Q: The target is a Zf-HC2 domain-containing protein from Acidimicrobiia, with this sequence: MSVKKMNCREVGRRLQTYLDGELTDDRIEAIKQHLDACSRCGLEADVFNQIKADLAGISPTPDAAALRRLREFTEQIAQNASSQTP

The starting minibinder is: SSEELKELASLLRKLIGALEALEDGKKSKKKLTKAINGLMKFFKKNKGKISKKVLKKARKPLKEHEEDPELAAAFSKLMAVVEDAIAKAPQ

This is the structural model for those sequences.
């Protein structure tokens, strides 16, 4: 009956694997109990499942120009993080 | 700060990789789900820590993917988190 308690960080690390049904050890019950007891982690799981459902069955071809602009922004952020100190 | 920008760049690279891999729908959907959720968590966790200027610059290239009807629902949820972060950001 009693299961090992897990904190939010431990649950968060395993949440995708748990929600995908791929977790196979004794942490399943601890995660289930945590999600029932912790409203923040429960909400996070709900949002994860919503995004998963939004993406089920899609086959998009992302716009190449939009991807290029996202890459350009990402490189700017990476360069600024490497060359900047506050 | 520098650490938050480093984390943002890392998460955006994961999103880009997942979007590039979408054509056959294999593990790219799991990667895309994780990437979108990771960005949502990042923007929620770091409200008040990222300048409004950086957030506004991130908004545009992210919002373009919302125009794809198949991505719209997921990206609409991500963009709602980004808009909330902008509203609460320092100058």
């Amino acid at each position: 009956m009693s299961v090992k308690k897990m904190n939010c960080r431990e649950v968060g690390r395993r949440l995708q694997t748990y929600l995908d049904g791929e977790l196979t050890d004794d942490r399943i019950e601890a995660i289930k109990q945590h999600l029932d007891a912790c409203s923040r982690c429960g909400l996070e799981a709900d949002v994860f499942n919503q995004i998963k459902a939004d993406l089920a069955g899609i086959s998009p071809t992302p716009d190449a120009a939009a991807l290029r602009r996202l890459r350009e922004f990402t490189e700017q952020i990476a360069q600024n993080a490497s060359s900047q100190t506050p | 700060s520098s650490e938050e920008l480093k984390e943002l760049a890392s998460l955006l690279r994961k999103l880009i990789g997942a979007l590039e891999a979408l054509e056959d729908g294999k593990k790219s959907k799991k990667k895309l789900t994780k990437a979108i959720n990771g960005l949502m968590k990042f923007f929620k966790k770091n409200k008040g820590k990222i300048s409004k200027k950086v957030l506004k610059k991130a908004r545009k290239p992210l919002k373009e993917h919302e125009e794809d009807p198949e991505l719209a629902a997921a990206f609409s949820k991500l963009m709602a988190v980004v808009e909330d972060a902008i509203a609460k950001a320092p100058q």

A: All structures and binding changes discussed here are computed predictions, not measurements.

Q: Binder Lys29 touches target Ile58 and hydrogen-bonds to its backbone, while binder Leu71 rests on target Pro60. Can you tell me whether Lys29Gln/Leu71Met damages the interface?

A: No, binding is predicted to hold. Gln29 keeps the hydrogen bond and Met71 still meets target Pro60, so each seems an adequate stand-in. Without a gain, the starting design remains the parent, the best design so far.

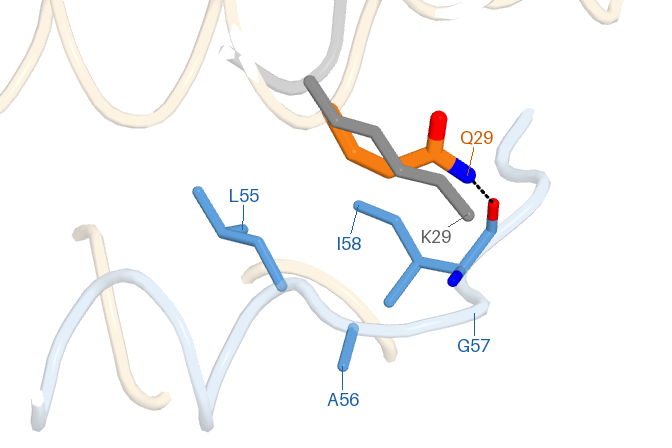
Lys29Gln near target Leu55 through Ile58, with the old side chain gray, the new one orange and target residues blue. Only one of the repeated predictions is pictured each time, with dashes for its possible hydrogen bonds; a bond that most other predictions lack is treated as absent in the text.

Q: Binder Met40 lies against target Val47 and Ile51, and binder Ala58 against target Phe73. If we swap in Met40Ile/Ala58Leu, does the binder hold on any differently?

A: Not really; the predicted hold is about the same, and the parent stays. Both new side chains keep the same nonpolar partners, which suggests some freedom in hydrophobic shape here.

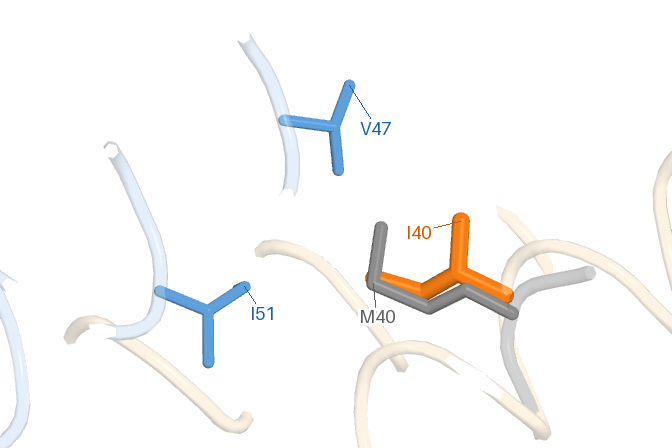
Met40Ile beside target Val47 and Ile51.

Q: Binder Gly25, in a loop, has no stable target contact, while binder His65 touches target Ala66 and Leu67. Would Gly25Ser/His65Phe strengthen the grip?

A: No, modelled binding stays roughly where it was, so neither is kept. Ser25 finds no lasting partner. Phe65 retains histidine's contacts and reaches target Leu70, so either ring seems to suit this patch.

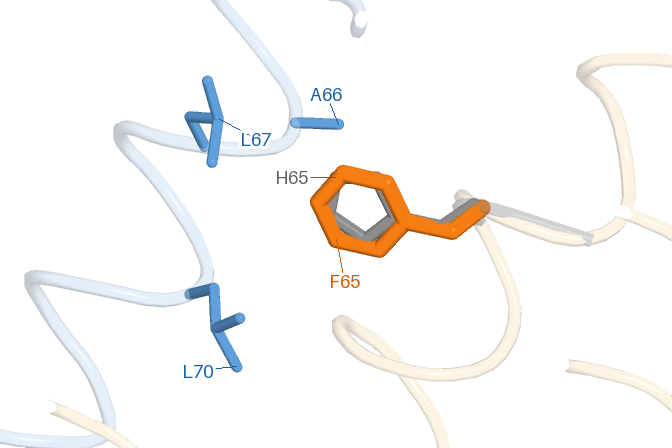
His65Phe with target Ala66, Leu67 and Leu70.

Q: Binder Glu20 forms a salt bridge with target Arg71, and binder Pro61 sits against target Arg69, Leu70 and Phe73. What's the effect of Glu20Pro/Pro61Ile?

A: Negative, and strongly so in the prediction, so the parent stays. The variant cannot be placed reliably on the target, leaving its contacts unknown. Proline lacks a backbone amide hydrogen and may disrupt the binder's first helix, but Ile61 could also contribute.

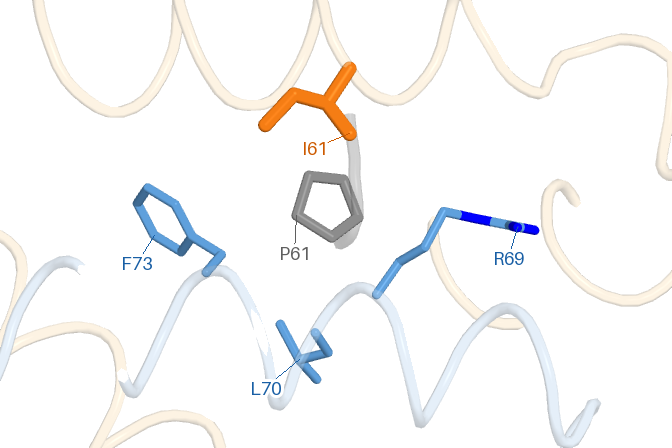
Pro61Ile, with the variant overlaid on the parent's pose, near target Arg69, Leu70 and Phe73.

Q: Binder Leu22 contacts target Pro60 and Pro62, and binder Ala73 contacts target Asp54. Is Leu22Glu/Ala73Pro a weaker or stronger partner?

A: Apparently neither, as modelled, and it is set aside. Glu22 loses steady contact with the target loop, suggesting that leucine adds little there. Pro73 still touches target Asp54, perhaps tolerated because it lies near the start of the binder's fourth helix.

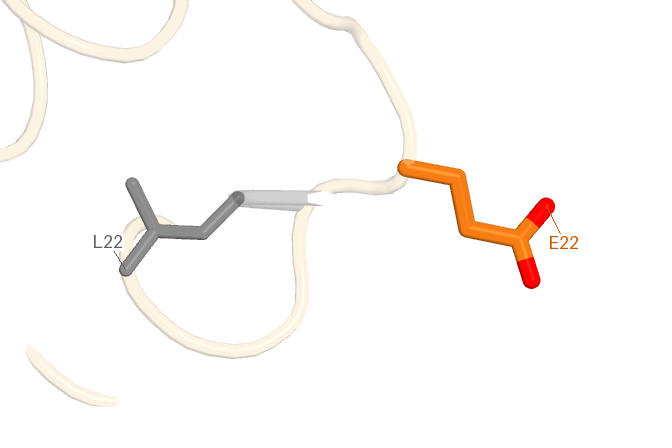
Leu22Glu, with the parent overlaid on the variant's pose and no target residue near enough to draw.

Q: Consider Arg13Phe/Val54Thr. Binder Arg13 makes a salt bridge to target Glu75, and binder Val54 grazes target Phe73 and Ile77. Does it raise, lower or preserve binding?

A: It preserves predicted binding, leaving the parent in place. Phe13 lies against target Thr74 and Glu75, possibly making up for the salt bridge, while Thr54 only brushes target Phe73.

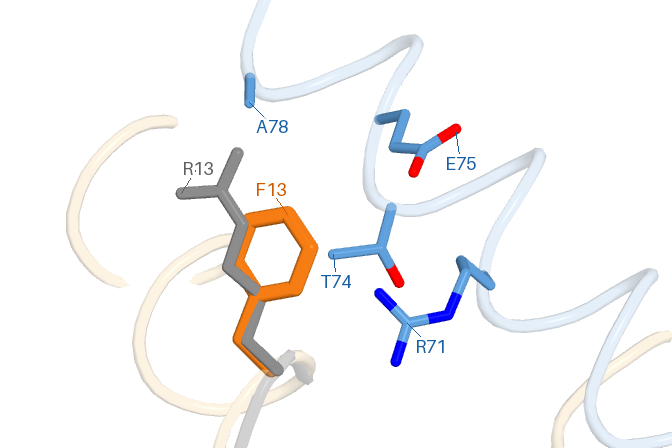
Arg13Phe among target Arg71, Thr74, Glu75 and Ala78.

Q: Binder Asn37 meets target Phe48 and Ile51, and binder Leu62 meets target Leu70. Does Asn37Phe/Leu62Asn damage the interface?

A: Yes, predicted binding suffers badly, and the variant is dropped. Phe37 adds target Glu44 and Val47 to its contacts, but Asn62 loses target Leu70, the pose shifts and binder Arg13 loses its salt bridge. A polar group in place of a hydrophobic support is a plausible cause, though the replacements aren't separated.

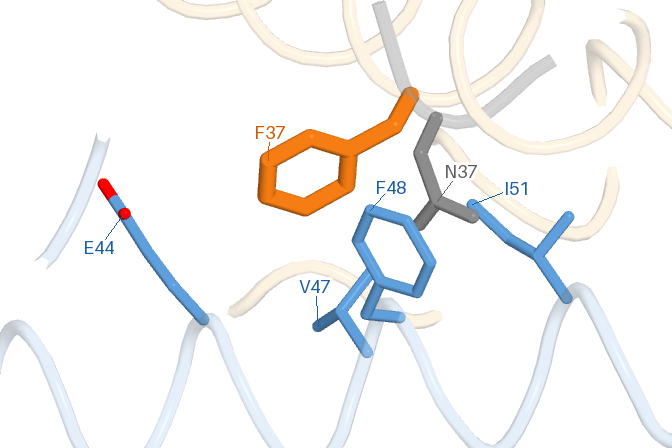
Asn37Phe with target Glu44, Val47, Phe48 and Ile51.

Q: Binder Arg13 pairs with target Glu75. Binder Lys30 pairs with target Glu22 and hydrogen-bonds through its backbone to target Gln16. With Arg13Tyr/Lys30Arg swapped in, is the hold any different?

A: Not really; it is computed to match the parent, which stays. Arg30 adds a hydrogen bond to target Thr17 and a salt bridge to target Asp20, while Tyr13 trades its bridge for contact with target Thr74. These changes may cancel, or each may matter little.

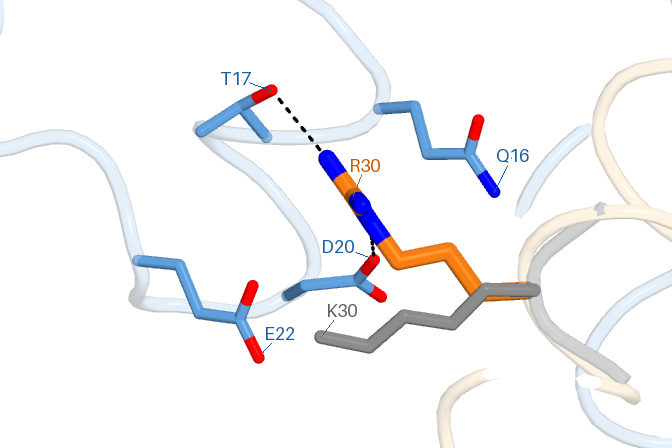
Lys30Arg with target Gln16, Thr17, Asp20 and Glu22.

Q: Binder Glu20 bridges to target Arg71, and binder Ala73 touches target Asp54. Would Glu20Ala/Ala73Leu tighten the grip?

A: No, the expected grip is about level, so the parent is unchanged. Ala20 only skims target Arg71, and Leu73 stays against target Asp54. The salt bridge looks dispensable, perhaps because water competes for those charges.

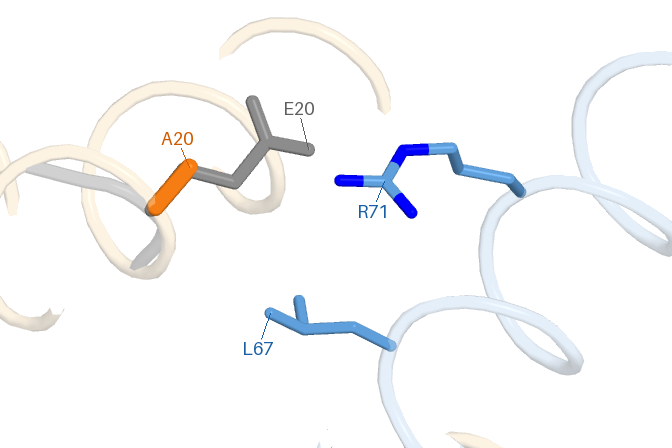
Glu20Ala near target Leu67 and Arg71.

Q: Binder Asn37 lies against target Phe48 and Ile51, while its neighbour Gly38 has no steady partner. What's the effect of Asn37Phe/Gly38Asn?

A: Positive, by prediction, and this variant becomes the parent. From the binder's second helix, Phe37 spreads across target Gln16, Glu44, Val47, Phe48 and Ile51, and Asn38 hydrogen-bonds to target Gln16. The ring probably covers this largely nonpolar patch better, though the credit may be shared. This also points toward Leu62Asn as the trouble in the earlier Phe37 variant.

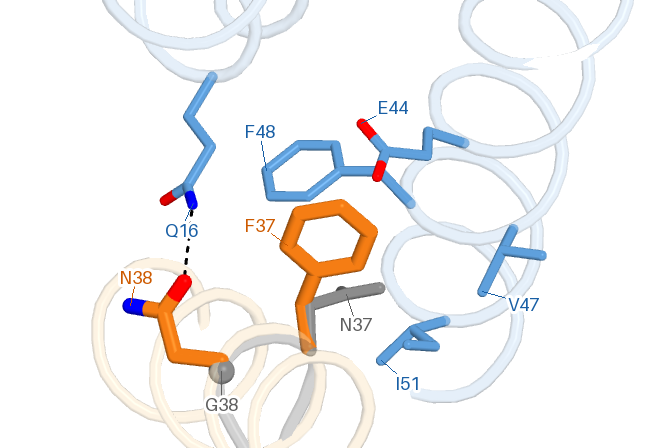
Asn37Phe/Gly38Asn with target Gln16, Glu44, Val47, Phe48 and Ile51.

Q: In this parent, binder Glu20 still pairs with target Arg71, and binder Ala73 meets target Asp54. Is Glu20Ile/Ala73Lys weaker or stronger?

A: Neither, the prediction suggests, so it isn't carried forward. Ile20 lightly brushes target Leu67 and Arg71. Lys73 touches target Asp54 without forming a salt bridge, which may be why the opposite charge brings no evident benefit.

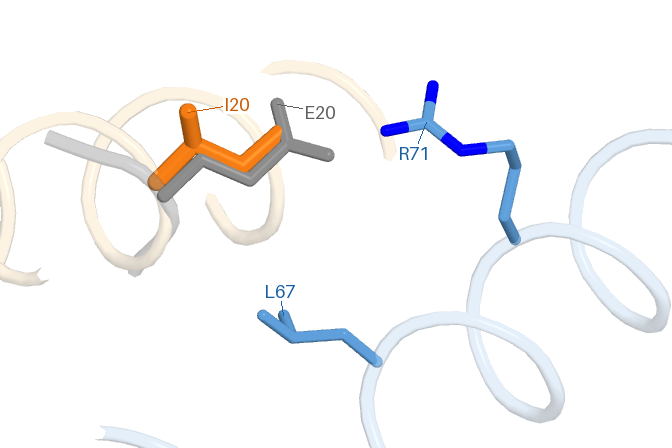
Glu20Ile near target Leu67 and Arg71.

Q: Consider Lys34Arg/Lys41Arg. Binder Lys34 contacts target Gln16 and Phe48 and bridges to target Asp20, while binder Lys41 scarcely reaches target Glu44. Is binding raised, lowered or preserved?

A: Predicted binding rises, making this the new parent. Arg34 keeps those contacts and adds a salt bridge to target Glu22. Arg41 bridges to target Glu44 and hydrogen-bonds to the backbone of target Gly12. Arginine's reach and broad hydrogen-bonding tip probably suit these acidic surroundings, though either replacement could supply the gain.

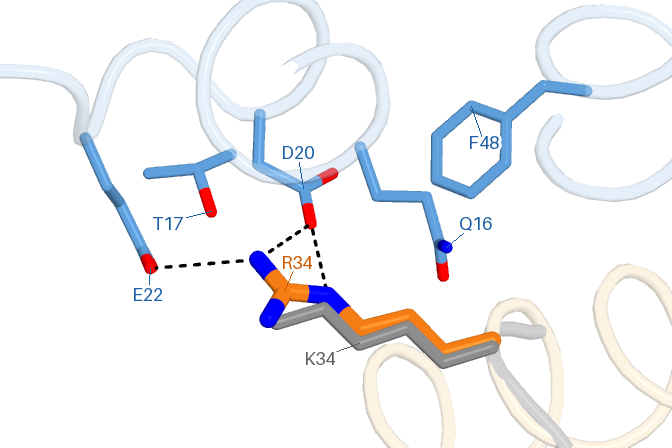
Lys34Arg with target Gln16, Thr17, Asp20, Glu22 and Phe48.

Q: Binder Lys6 rests on target Ala81, and binder Lys29 touches target Ile58 and bonds to its backbone. Can you say whether Lys6Arg/Lys29Asn harms the interface?

A: Yes, modelled binding suffers greatly, so the parent stays. Arg6 only grazes target Ala81 and Ser82, and binder Ser2 loses its hydrogen bond to target Ala81. The shorter Asn29 bonds to the backbone of target Leu55 instead, and binder Leu62 loses target Leu70. Loosening at several sites may explain the drop.

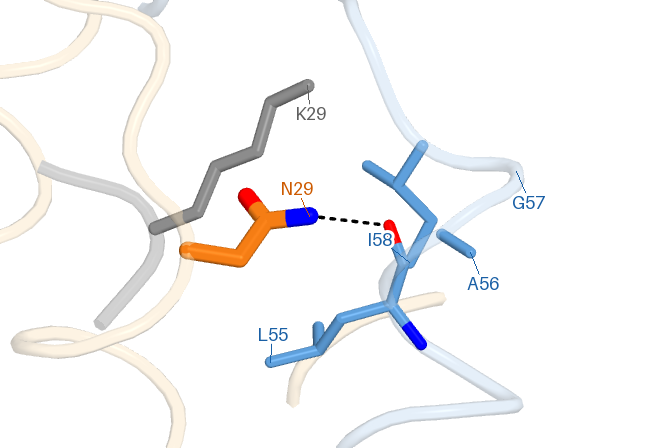
Lys29Asn beside target Leu55 through Ile58.

Q: Binder Lys29 bonds to target Ile58, and binder His65 touches target Ala66 and Leu67. If we swap in Lys29Asn/His65Phe, does the hold change?

A: Not appreciably in the prediction, and neither is kept. Asn29 again bonds to target Leu55, and Phe65 again adds target Leu70. Asn29 can thus be tolerated, casting suspicion on Lys6Arg in the previous variant, unless Phe65 compensates here.

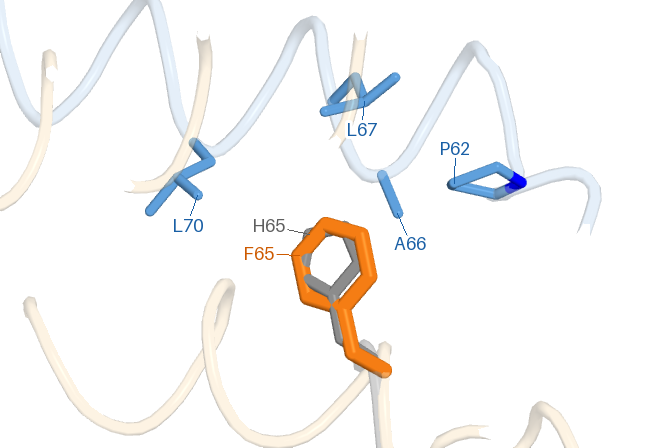
His65Phe with target Pro62, Ala66, Leu67 and Leu70.

Q: Binder Phe37 covers target Gln16, Glu44, Val47, Phe48 and Ile51, while binder Lys29 holds target Ile58. Would Lys29Thr/Phe37Leu strengthen the grip?

A: No, it sharply weakens the predicted grip, and the parent stands. Leu37 no longer reaches target Gln16 or Glu44, and Thr29 touches target Leu55 without a backbone hydrogen bond. Losing the ring's breadth, that bond or both could be responsible.

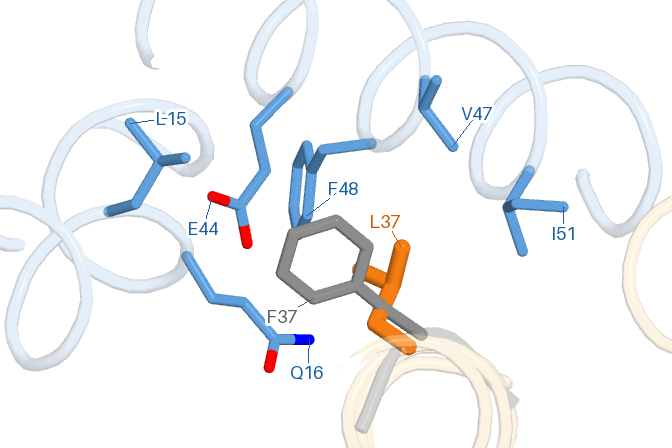
Phe37Leu among target Gln16, Glu44, Val47, Phe48 and Ile51.

Q: Binder Leu5 sits against target Ile77 and Ala81, and binder Leu62 against target Leu70. What does Leu5Phe/Leu62Tyr do to binding?

A: Negative, by a wide computed margin, so it is discarded. Phe5 contacts target Asn80 and Ala81 but leaves Ile77, and Tyr62 has no stable target contact. Both variants replacing Leu62 fare poorly, suggesting its aliphatic shape matters, although neither changes it alone.

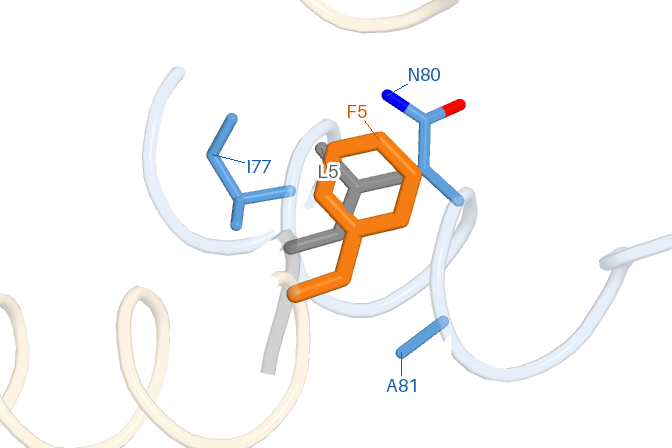
Leu5Phe near target Ile77, Asn80 and Ala81.

Q: Binder Arg13 pairs with target Glu75, and binder Phe37 spans the patch around target Phe48. Is Arg13Glu/Phe37His a weaker or stronger partner?

A: Apparently neither, by prediction, so the parent remains. Glu13 just skims target Thr74. His37 lies against target Phe48 and Ile51 and hydrogen-bonds to target Gln16 and Glu44. A flat ring that reaches the patch's polar edge may count for more than hydrophobicity alone.

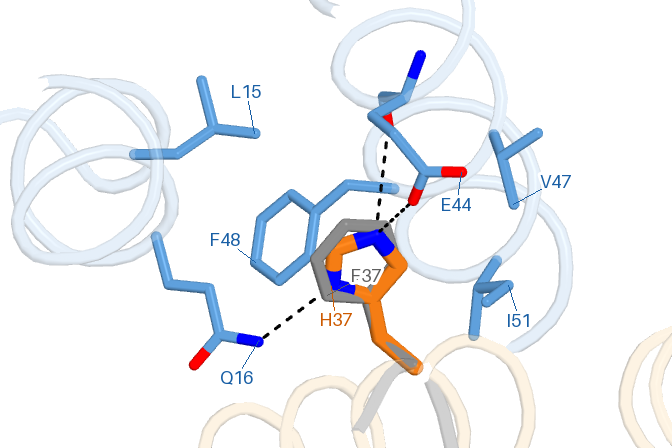
Phe37His among target Gln16, Glu44, Val47, Phe48 and Ile51.

Q: Consider Asn38Tyr/His65Met. Binder Asn38 hydrogen-bonds to target Gln16, and binder His65 meets target Ala66 and Leu67. Does it raise, lower or preserve binding?

A: It lowers predicted binding substantially and is not kept. Both new residues retain those partners, although binder Arg41 loses its bond to target Gly12 and binder Lys30 its contact with target Asp20. These modest changes don't readily explain so large a loss.

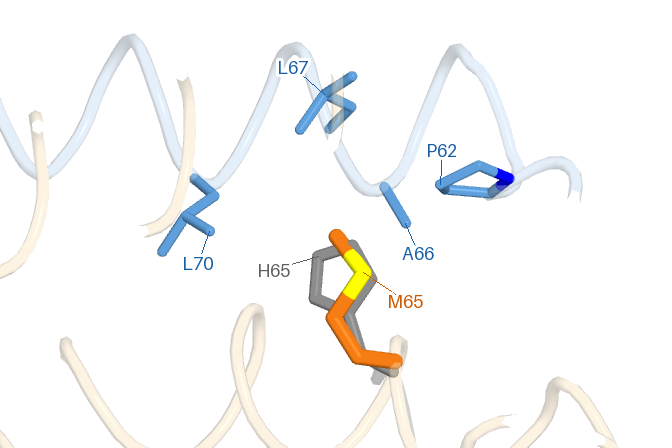
His65Met with target Pro62, Ala66, Leu67 and Leu70.

Q: Binder Leu15 rests on target Leu70, while binder Glu64 touches target Ala66 and bridges to target Arg69. Does Leu15Ile/Glu64Arg damage the interface?

A: No, binding is expected to hold, and the parent stays. Ile15 makes only glancing contact with target Leu70. Arg64 forms a salt bridge with target Asp63, which may offset sitting near the like charge of target Arg69.

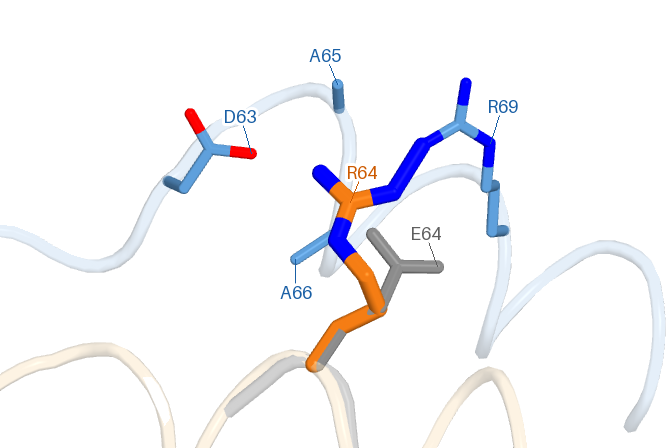
Glu64Arg with target Asp63, Ala65, Ala66 and Arg69.

Q: Which design comes out best overall?

A: The one carrying Lys34Arg/Asn37Phe/Gly38Asn/Lys41Arg. It is predicted to bind far better than the start, with a confidently modelled interface. Its sequence is: SSEELKELASLLRKLIGALEALEDGKKSKKKLTRAIFNLMRFFKKNKGKISKKVLKKARKPLKEHEEDPELAAAFSKLMAVVEDAIAKAPQ

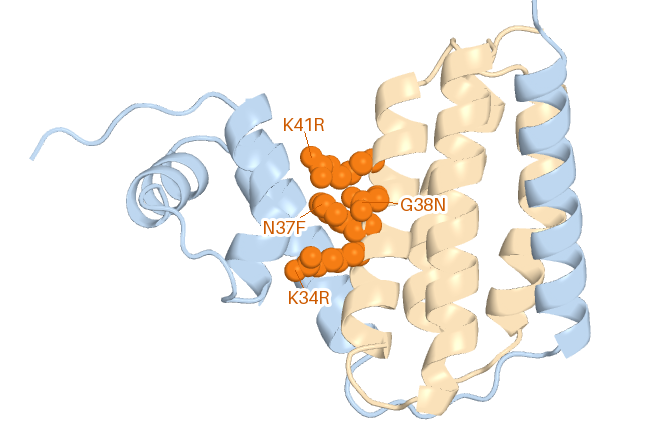
The whole final complex, with the target pale blue, the binder pale orange and side chains that differ from the start as orange spheres.

Q: What does this target want from a binder?

A: The predictions favor a second helix that combines a ring with polar partners. That means phenylalanine, or possibly histidine, at binder position 37 over target Phe48 and Ile51, and asparagine at 38 for target Gln16. Arginines at 34 and 41 suit target Asp20, Glu22 and Glu44. These gains come in pairs, so individual shares are uncertain.

They also favor keeping the binder's nonpolar contacts along target Leu70 to Ala81, including Leu5 and Leu62 and the untested Leu12 and Ile16. Lys6, a backbone-bonding side chain at 29 and a ring at 65 appear worth retaining. Binder positions 13, 20 and 73 accept varied chemistry without a predicted gain.

The changes to avoid, each implicated only alongside another, are chiefly proline at 20, asparagine or tyrosine at 62, leucine at 37 and arginine at 6. Isoleucine at 61, phenylalanine at 5, threonine at 29 and Asn38Tyr/His65Met also accompany large predicted losses.